The starting design was a 116-residue nanobody (VHH) modeled against a bacterial protein, ADP-ribosylation/crystallin J1.

Target: MTAIRPKTTVLYRPIGRKELDLIAESGFLAFPPRLPGQPIFYPVLNESYATQIARDWNTNDAASGFVGFVTRFRVRSAFLARYEVKTVGGSAHQEYWIPAEDLDEFNQNLDGPIEVIAEFLPRGRSA

Starting nanobody: EVQLQASGGGLVQAGGSLRLSCAASRSLSSFYSTGWYRQAPGKQRELVASISGDGSTDYPDSVKGRFAISRDNAENTVYLQMNSLKPEDTAVYYCNTRRSDYVDFWGQGTQVTVSS

Residues were numbered sequentially along each chain, not by an antibody scheme. All structures and outcomes were computed rather than measured, so every binding effect is a prediction.

The nanobody used all three binding loops (CDRs) and part of its framework. Tyr32 in CDR1 rested on target Ile53 and Trp57, while Asp58 in CDR2 met the target loop at Thr87 and Val88. Framework residues Tyr37 and Leu47 lay against target Trp97. In CDR3, Arg98, Arg99, Asp101 and Asp104 formed salt bridges with target Glu95, Asp61, Arg13 and Arg34, respectively. Each trial was compared with the parent, the best design up to that point.

Trial 1, isoleucine in place of Tyr32, ranked far worse. The tyrosine ring had covered the target's helical residues Ile53 and Trp57, and the variant could not be placed reliably. A smaller, branched side chain may have been a poor substitute for that flat surface.

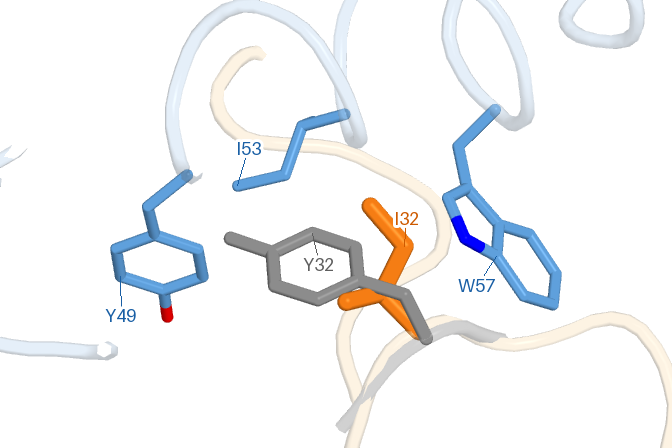
Isoleucine (orange) in place of Tyr32 (gray), overlaid on the parent's pose, with target Tyr49, Ile53 and Trp57 in blue. Throughout, dashed lines are the polar contacts of just the one model drawn; the description keeps to bonds found in a majority of the models.

Trial 2 combined phenylalanine in place of Tyr32, lysine in place of Arg99 and proline in place of Val103, and the calculation strongly disfavored it. No dependable pose emerged. Lysine might have altered the salt bridge to target Asp61, or proline might have distorted CDR3, but the effects were inseparable.

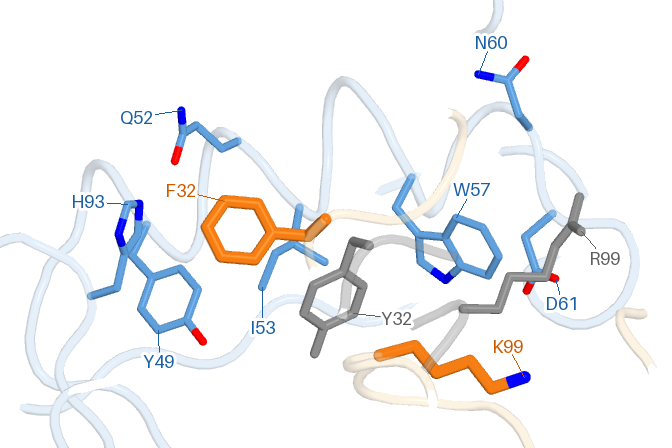
Phenylalanine in place of Tyr32 and lysine in place of Arg99, near target Ile53, Trp57 and Asp61.

Trial 3 put glycine in place of both Ser29 and Ser50, glutamine in place of Ser56 and alanine in place of Asp104; it ranked worse. The serines had only grazed the target, whereas Asp104 had paired with target Arg34. Alanine could not keep that bridge, though an uncertain pose left the cause open.

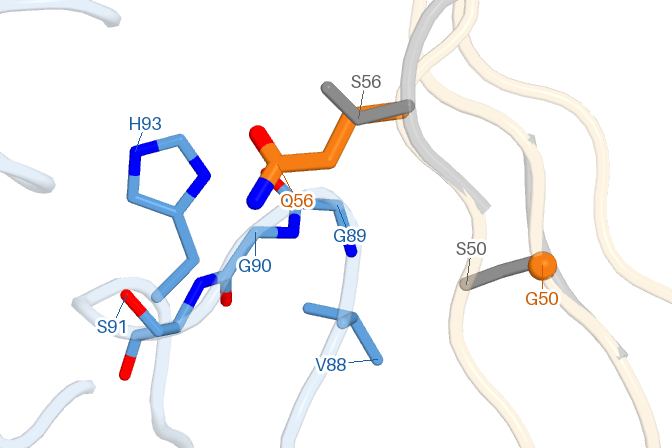
Glutamine in place of Ser56 and glycine in place of Ser50, overlaid on the parent's pose beside target Val88, Gly89 and Gly90.

In trial 4, histidine in place of Asp101, phenylalanine in place of Tyr102 and isoleucine in place of Val103 were predicted to be highly deleterious. The set removed the negative charge facing target Arg13 and the hydroxyl of the ring beside target Glu19. Without a trustworthy pose, no single loss could be blamed.

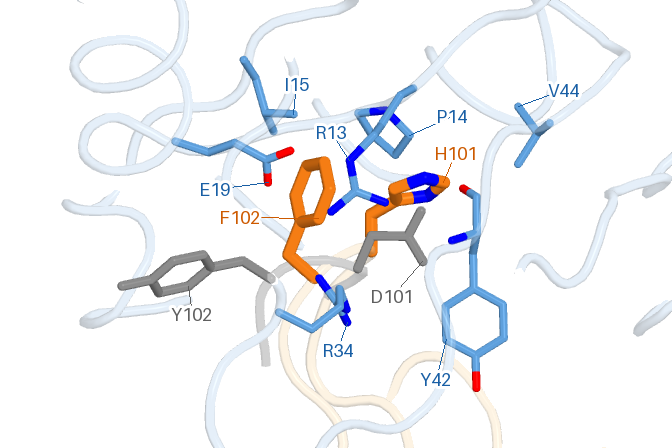
Phenylalanine in place of Tyr102 and histidine in place of Asp101, overlaid on the parent's pose near target Arg13, Glu19 and Tyr42.

Trial 5 introduced arginine in place of Ser29, aspartate in place of Ser52, alanine in place of Ser56 and asparagine in place of Asp101, and was computed to be unfavorable. Arg29 stayed peripheral, while Asp52 and Ala56 settled against target Gly89. Asn101 exchanged the salt bridge to target Arg13 for a backbone hydrogen bond, reached target Pro14 and bonded to the backbone of target Tyr42. These mixed changes did not clearly explain the decline, and the starting design remained the parent.

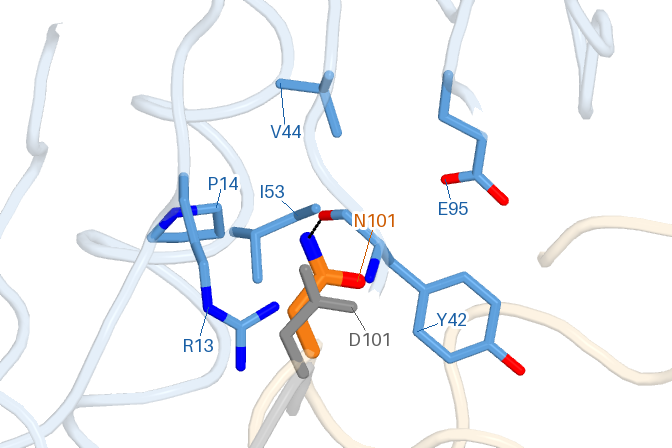
Asparagine in place of Asp101, with target Arg13, Pro14 and Tyr42.

Trial 6 combined phenylalanine in place of Tyr32, leucine in place of Ser33 and threonine in place of Tyr102, and ranked better. Phe32 still covered target Ile53 and Trp57, suggesting that the hydroxyl was dispensable. Leu33 reached target Val88, where serine had made no stable contact, while Thr102 gave up the tyrosine's packing on target Glu19. The added hydrophobic contact plausibly helped, but was not tested alone. All three mutations were carried forward.

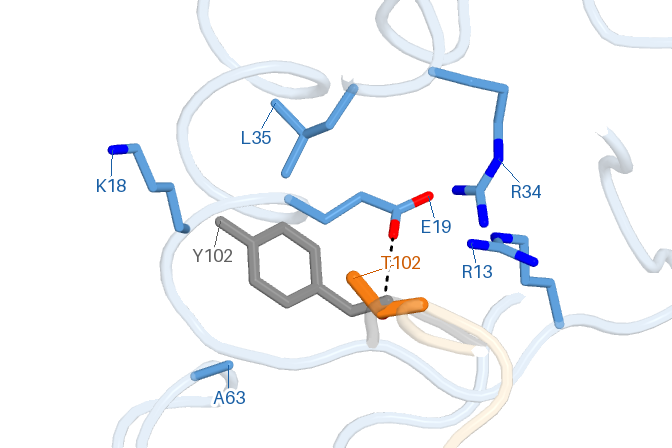
Threonine in place of Tyr102, near target Arg13, Glu19 and Arg34.

Trial 7, phenylalanine in place of Asp101, was favored by the calculation. In this parent the aspartate had no salt bridge and sat near the like charge of target Glu95. Phenylalanine kept the backbone hydrogen bond to target Arg13 and the contact with Pro14, and added packing on the target's Tyr42, Val44, Tyr49 and Ile53. It probably both relieved repulsion and filled a largely nonpolar pocket. This variant became the parent.

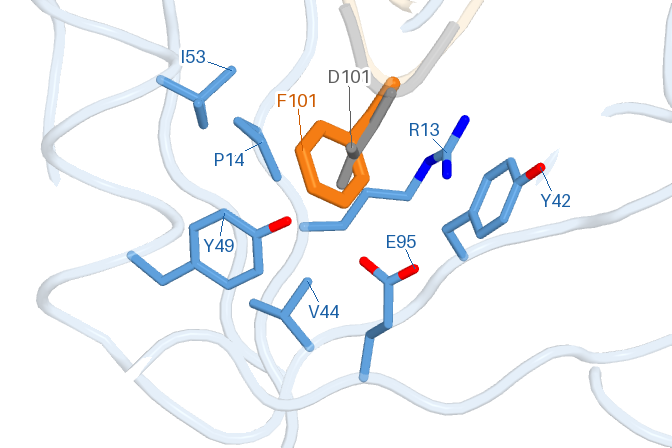
Phenylalanine in place of Asp101, among target Pro14, Tyr42, Val44, Tyr49 and Ile53.

With tryptophan in place of Phe31, lysine in place of Arg98 and isoleucine in place of Ser100, trial 8 was much less likely to bind, by the model. Phe31 and Ser100 had made only glancing contacts, but Arg98 had lain on target Tyr42 and paired with target Glu95. Lysine keeps the charge without the flat guanidinium group, a possible cost that the unreliable pose could not confirm.

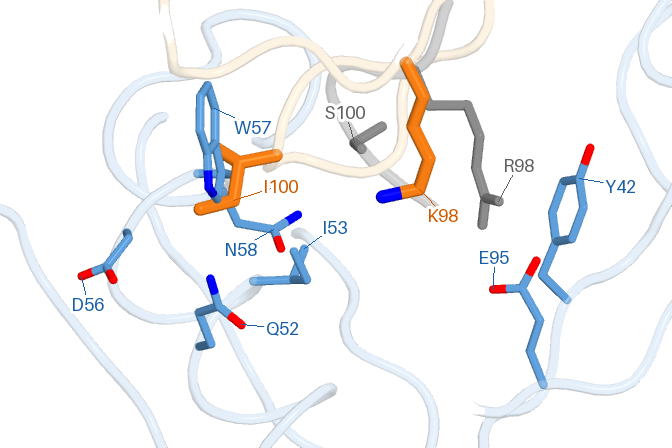
Lysine in place of Arg98 and isoleucine in place of Ser100, overlaid on the parent's pose near target Tyr42, Asn58 and Glu95.

Trial 9, aspartate in place of Ser100, ranked worse. Aspartate made closer contact with target Asn58 and hydrogen-bonded to target Ser64, but brought its charge near target Asp61. Binder Thr102 also lost a hydrogen bond to target Glu19. Those costs apparently outweighed the new contacts.

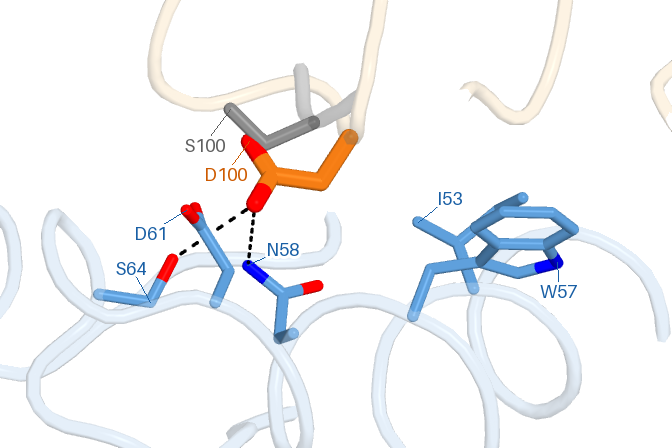
Aspartate in place of Ser100, beside target Asn58, Asp61 and Ser64.

Trial 10 put tyrosine in place of Ser29, methionine in place of Arg99 and leucine in place of Val103, and was computed to be very unfavorable. Methionine could not form the salt bridge to target Asp61, and the other two positions had been marginal. The model found no convincing pose, so the reason stayed unclear.

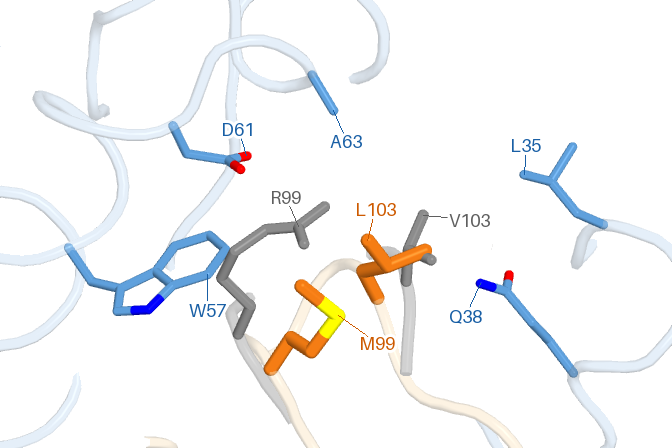
Methionine in place of Arg99 and leucine in place of Val103, near target Gln38 and Asp61.

In trial 11, aspartate in place of Ser30, tyrosine in place of Gly53 and glutamine in place of Arg99 were predicted to be beneficial. All three lay near target Trp57: Asp30 brushed it, Tyr53 newly packed against it, and Gln99 made a backbone hydrogen bond to it. The salt bridge to target Asp61 proved dispensable here. Framework Gln44 and Arg45 gained hydrogen bonds to target Lys86, and Arg45 took over from Leu47 against target Trp97, suggesting a shift in seating. The set was kept.

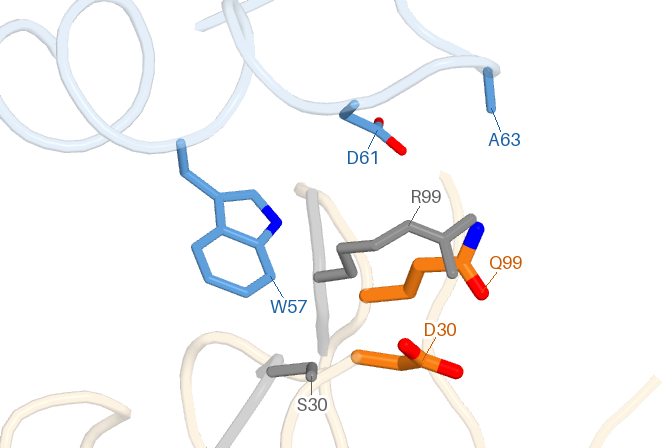
Glutamine in place of Arg99 and aspartate in place of Ser30, with target Trp57, Asp61 and Ala63.

Trial 12 introduced asparagine in place of Asp58, aspartate in place of Ser100, tryptophan in place of Val103 and valine in place of Asp104, and the calculation favored it. Trp103 lay against target Leu35 and Gln38, which valine had scarcely reached. Val104 retained a backbone hydrogen bond to target Gln38, binder Asn58 stayed on target Gly89, and binder Trp106 gained a hydrogen bond to target Tyr42. Asp100 again faced target Asp61, so the other changes may have offset its repulsion. All four entered the parent.

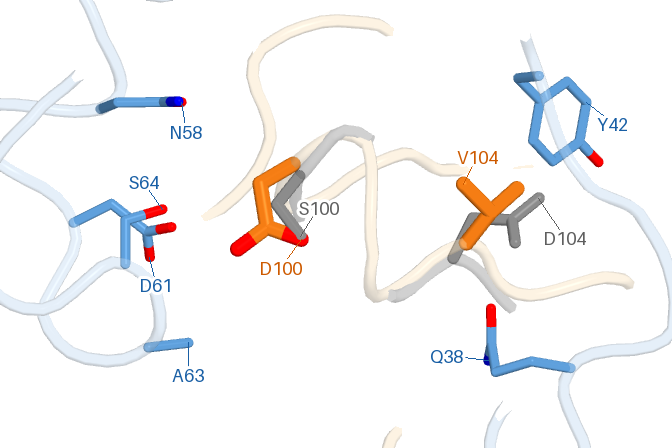
Valine in place of Asp104 and aspartate in place of Ser100, near target Gln38, Tyr42 and Asp61.

Trial 13, with threonine in place of Ser50, isoleucine in place of Arg98 and glutamate in place of Asp100, ranked far worse. Ser50 had hydrogen-bonded to the backbone of target Val88, and isoleucine could not replace the arginine's bridge to target Glu95. The pose was unresolved, and although a large drop again accompanied a mutation of Arg98, that position was never changed alone.

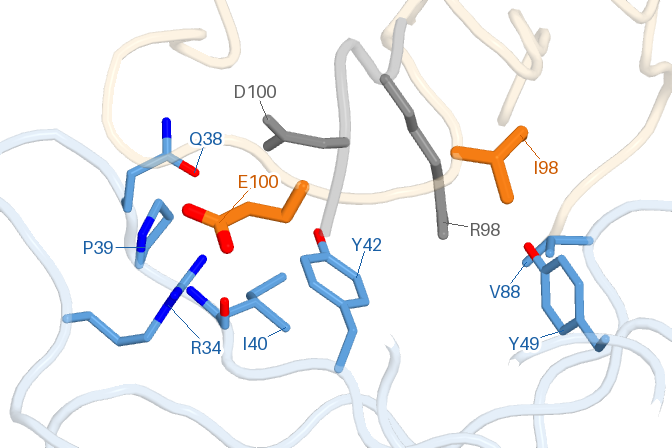
Glutamate in place of Asp100 and isoleucine in place of Arg98, overlaid on the parent's pose with target Tyr42, Tyr49 and Val88.

Asparagine in place of Asp100 and leucine in place of Phe101 made the trial 14 variant more likely to bind, by the model. Asn100 turned the like-charge encounter with target Asp61 into a hydrogen bond. Leu101 kept packing on target Pro14, Tyr42 and Tyr49 but no longer on Val44 or Ile53. Charge relief was a plausible explanation, consistent with trial 9, though leucine's share was unknown. Both mutations were retained.

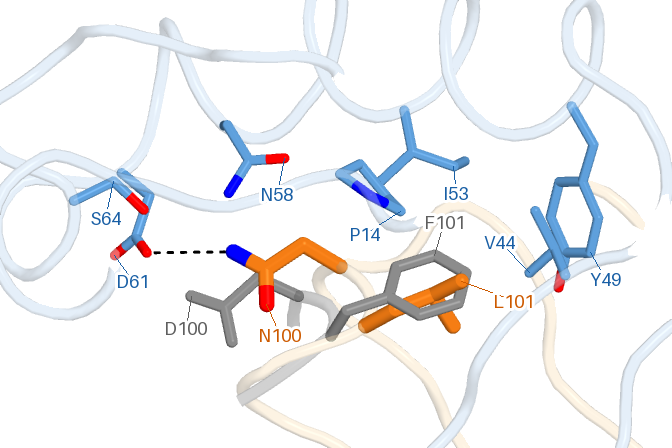
Leucine in place of Phe101 and asparagine in place of Asp100, near target Pro14, Tyr49 and Asp61.

Trial 15 combined tyrosine in place of Asn58, phenylalanine in place of Leu101 and lysine in place of Trp103, and was predicted to be deleterious. Tyr58 spread along the target loop but lost the hydrogen bond to its Gly89 backbone, while Phe101 regained its broader packing. Lys103 traded contacts with target Leu35, Gln38 and Ala63 for a salt bridge to target Asp61, which lost its hydrogen bond from binder Gln99. The new contacts seemingly did not repay these losses.

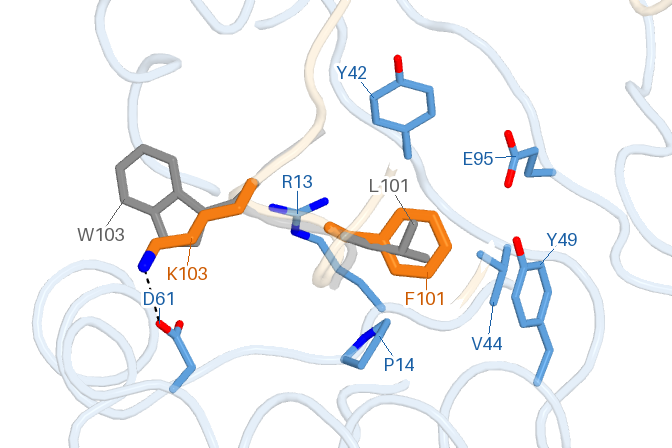
Phenylalanine in place of Leu101 and lysine in place of Trp103, with target Pro14, Tyr42, Tyr49 and Asp61.

The trial 14 design was the best overall. It ranked far better than the start, and its interface was predicted with confidence.

Final nanobody: EVQLQASGGGLVQAGGSLRLSCAASRSLSDFFLTGWYRQAPGKQRELVASISYDGSTNYPDSVKGRFAISRDNAENTVYLQMNSLKPEDTAVYYCNTRQNLTWVFWGQGTQVTVSS

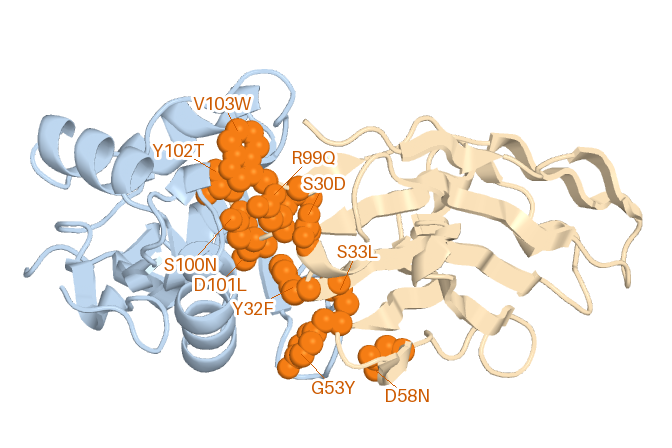
The final complex, with the target in pale blue, the binder in pale orange and side chains that differ from the start as orange spheres.

Against this target, the predictions favored broad nonpolar packing, although most mutations were judged in groups. The clearest evidence was for a hydrophobic side chain at binder position 101, phenylalanine or leucine, against target Pro14, Tyr42 and Tyr49. The favored design also had aromatic rings at positions 32 and 53 on target Trp57, leucine at 33 on target Val88, and tryptophan at 103 on target Leu35 and Gln38. Its framework Tyr37, Arg45 and Trp106 covered target Trp97.

Among polar contacts, the predictions favored keeping binder Arg98 opposite target Glu95, neutral amides at 99 and 100 beside target Asp61, and hydrogen-bonding side chains at 50 and 58 along the backbone of target Val88 and Gly89. They argued against isoleucine at 32 and against negative charge at 100 or 101 near the target's acidic residues. Less certainly, they also disfavored replacing Arg98 or trading the packing of Trp103 for a salt bridge.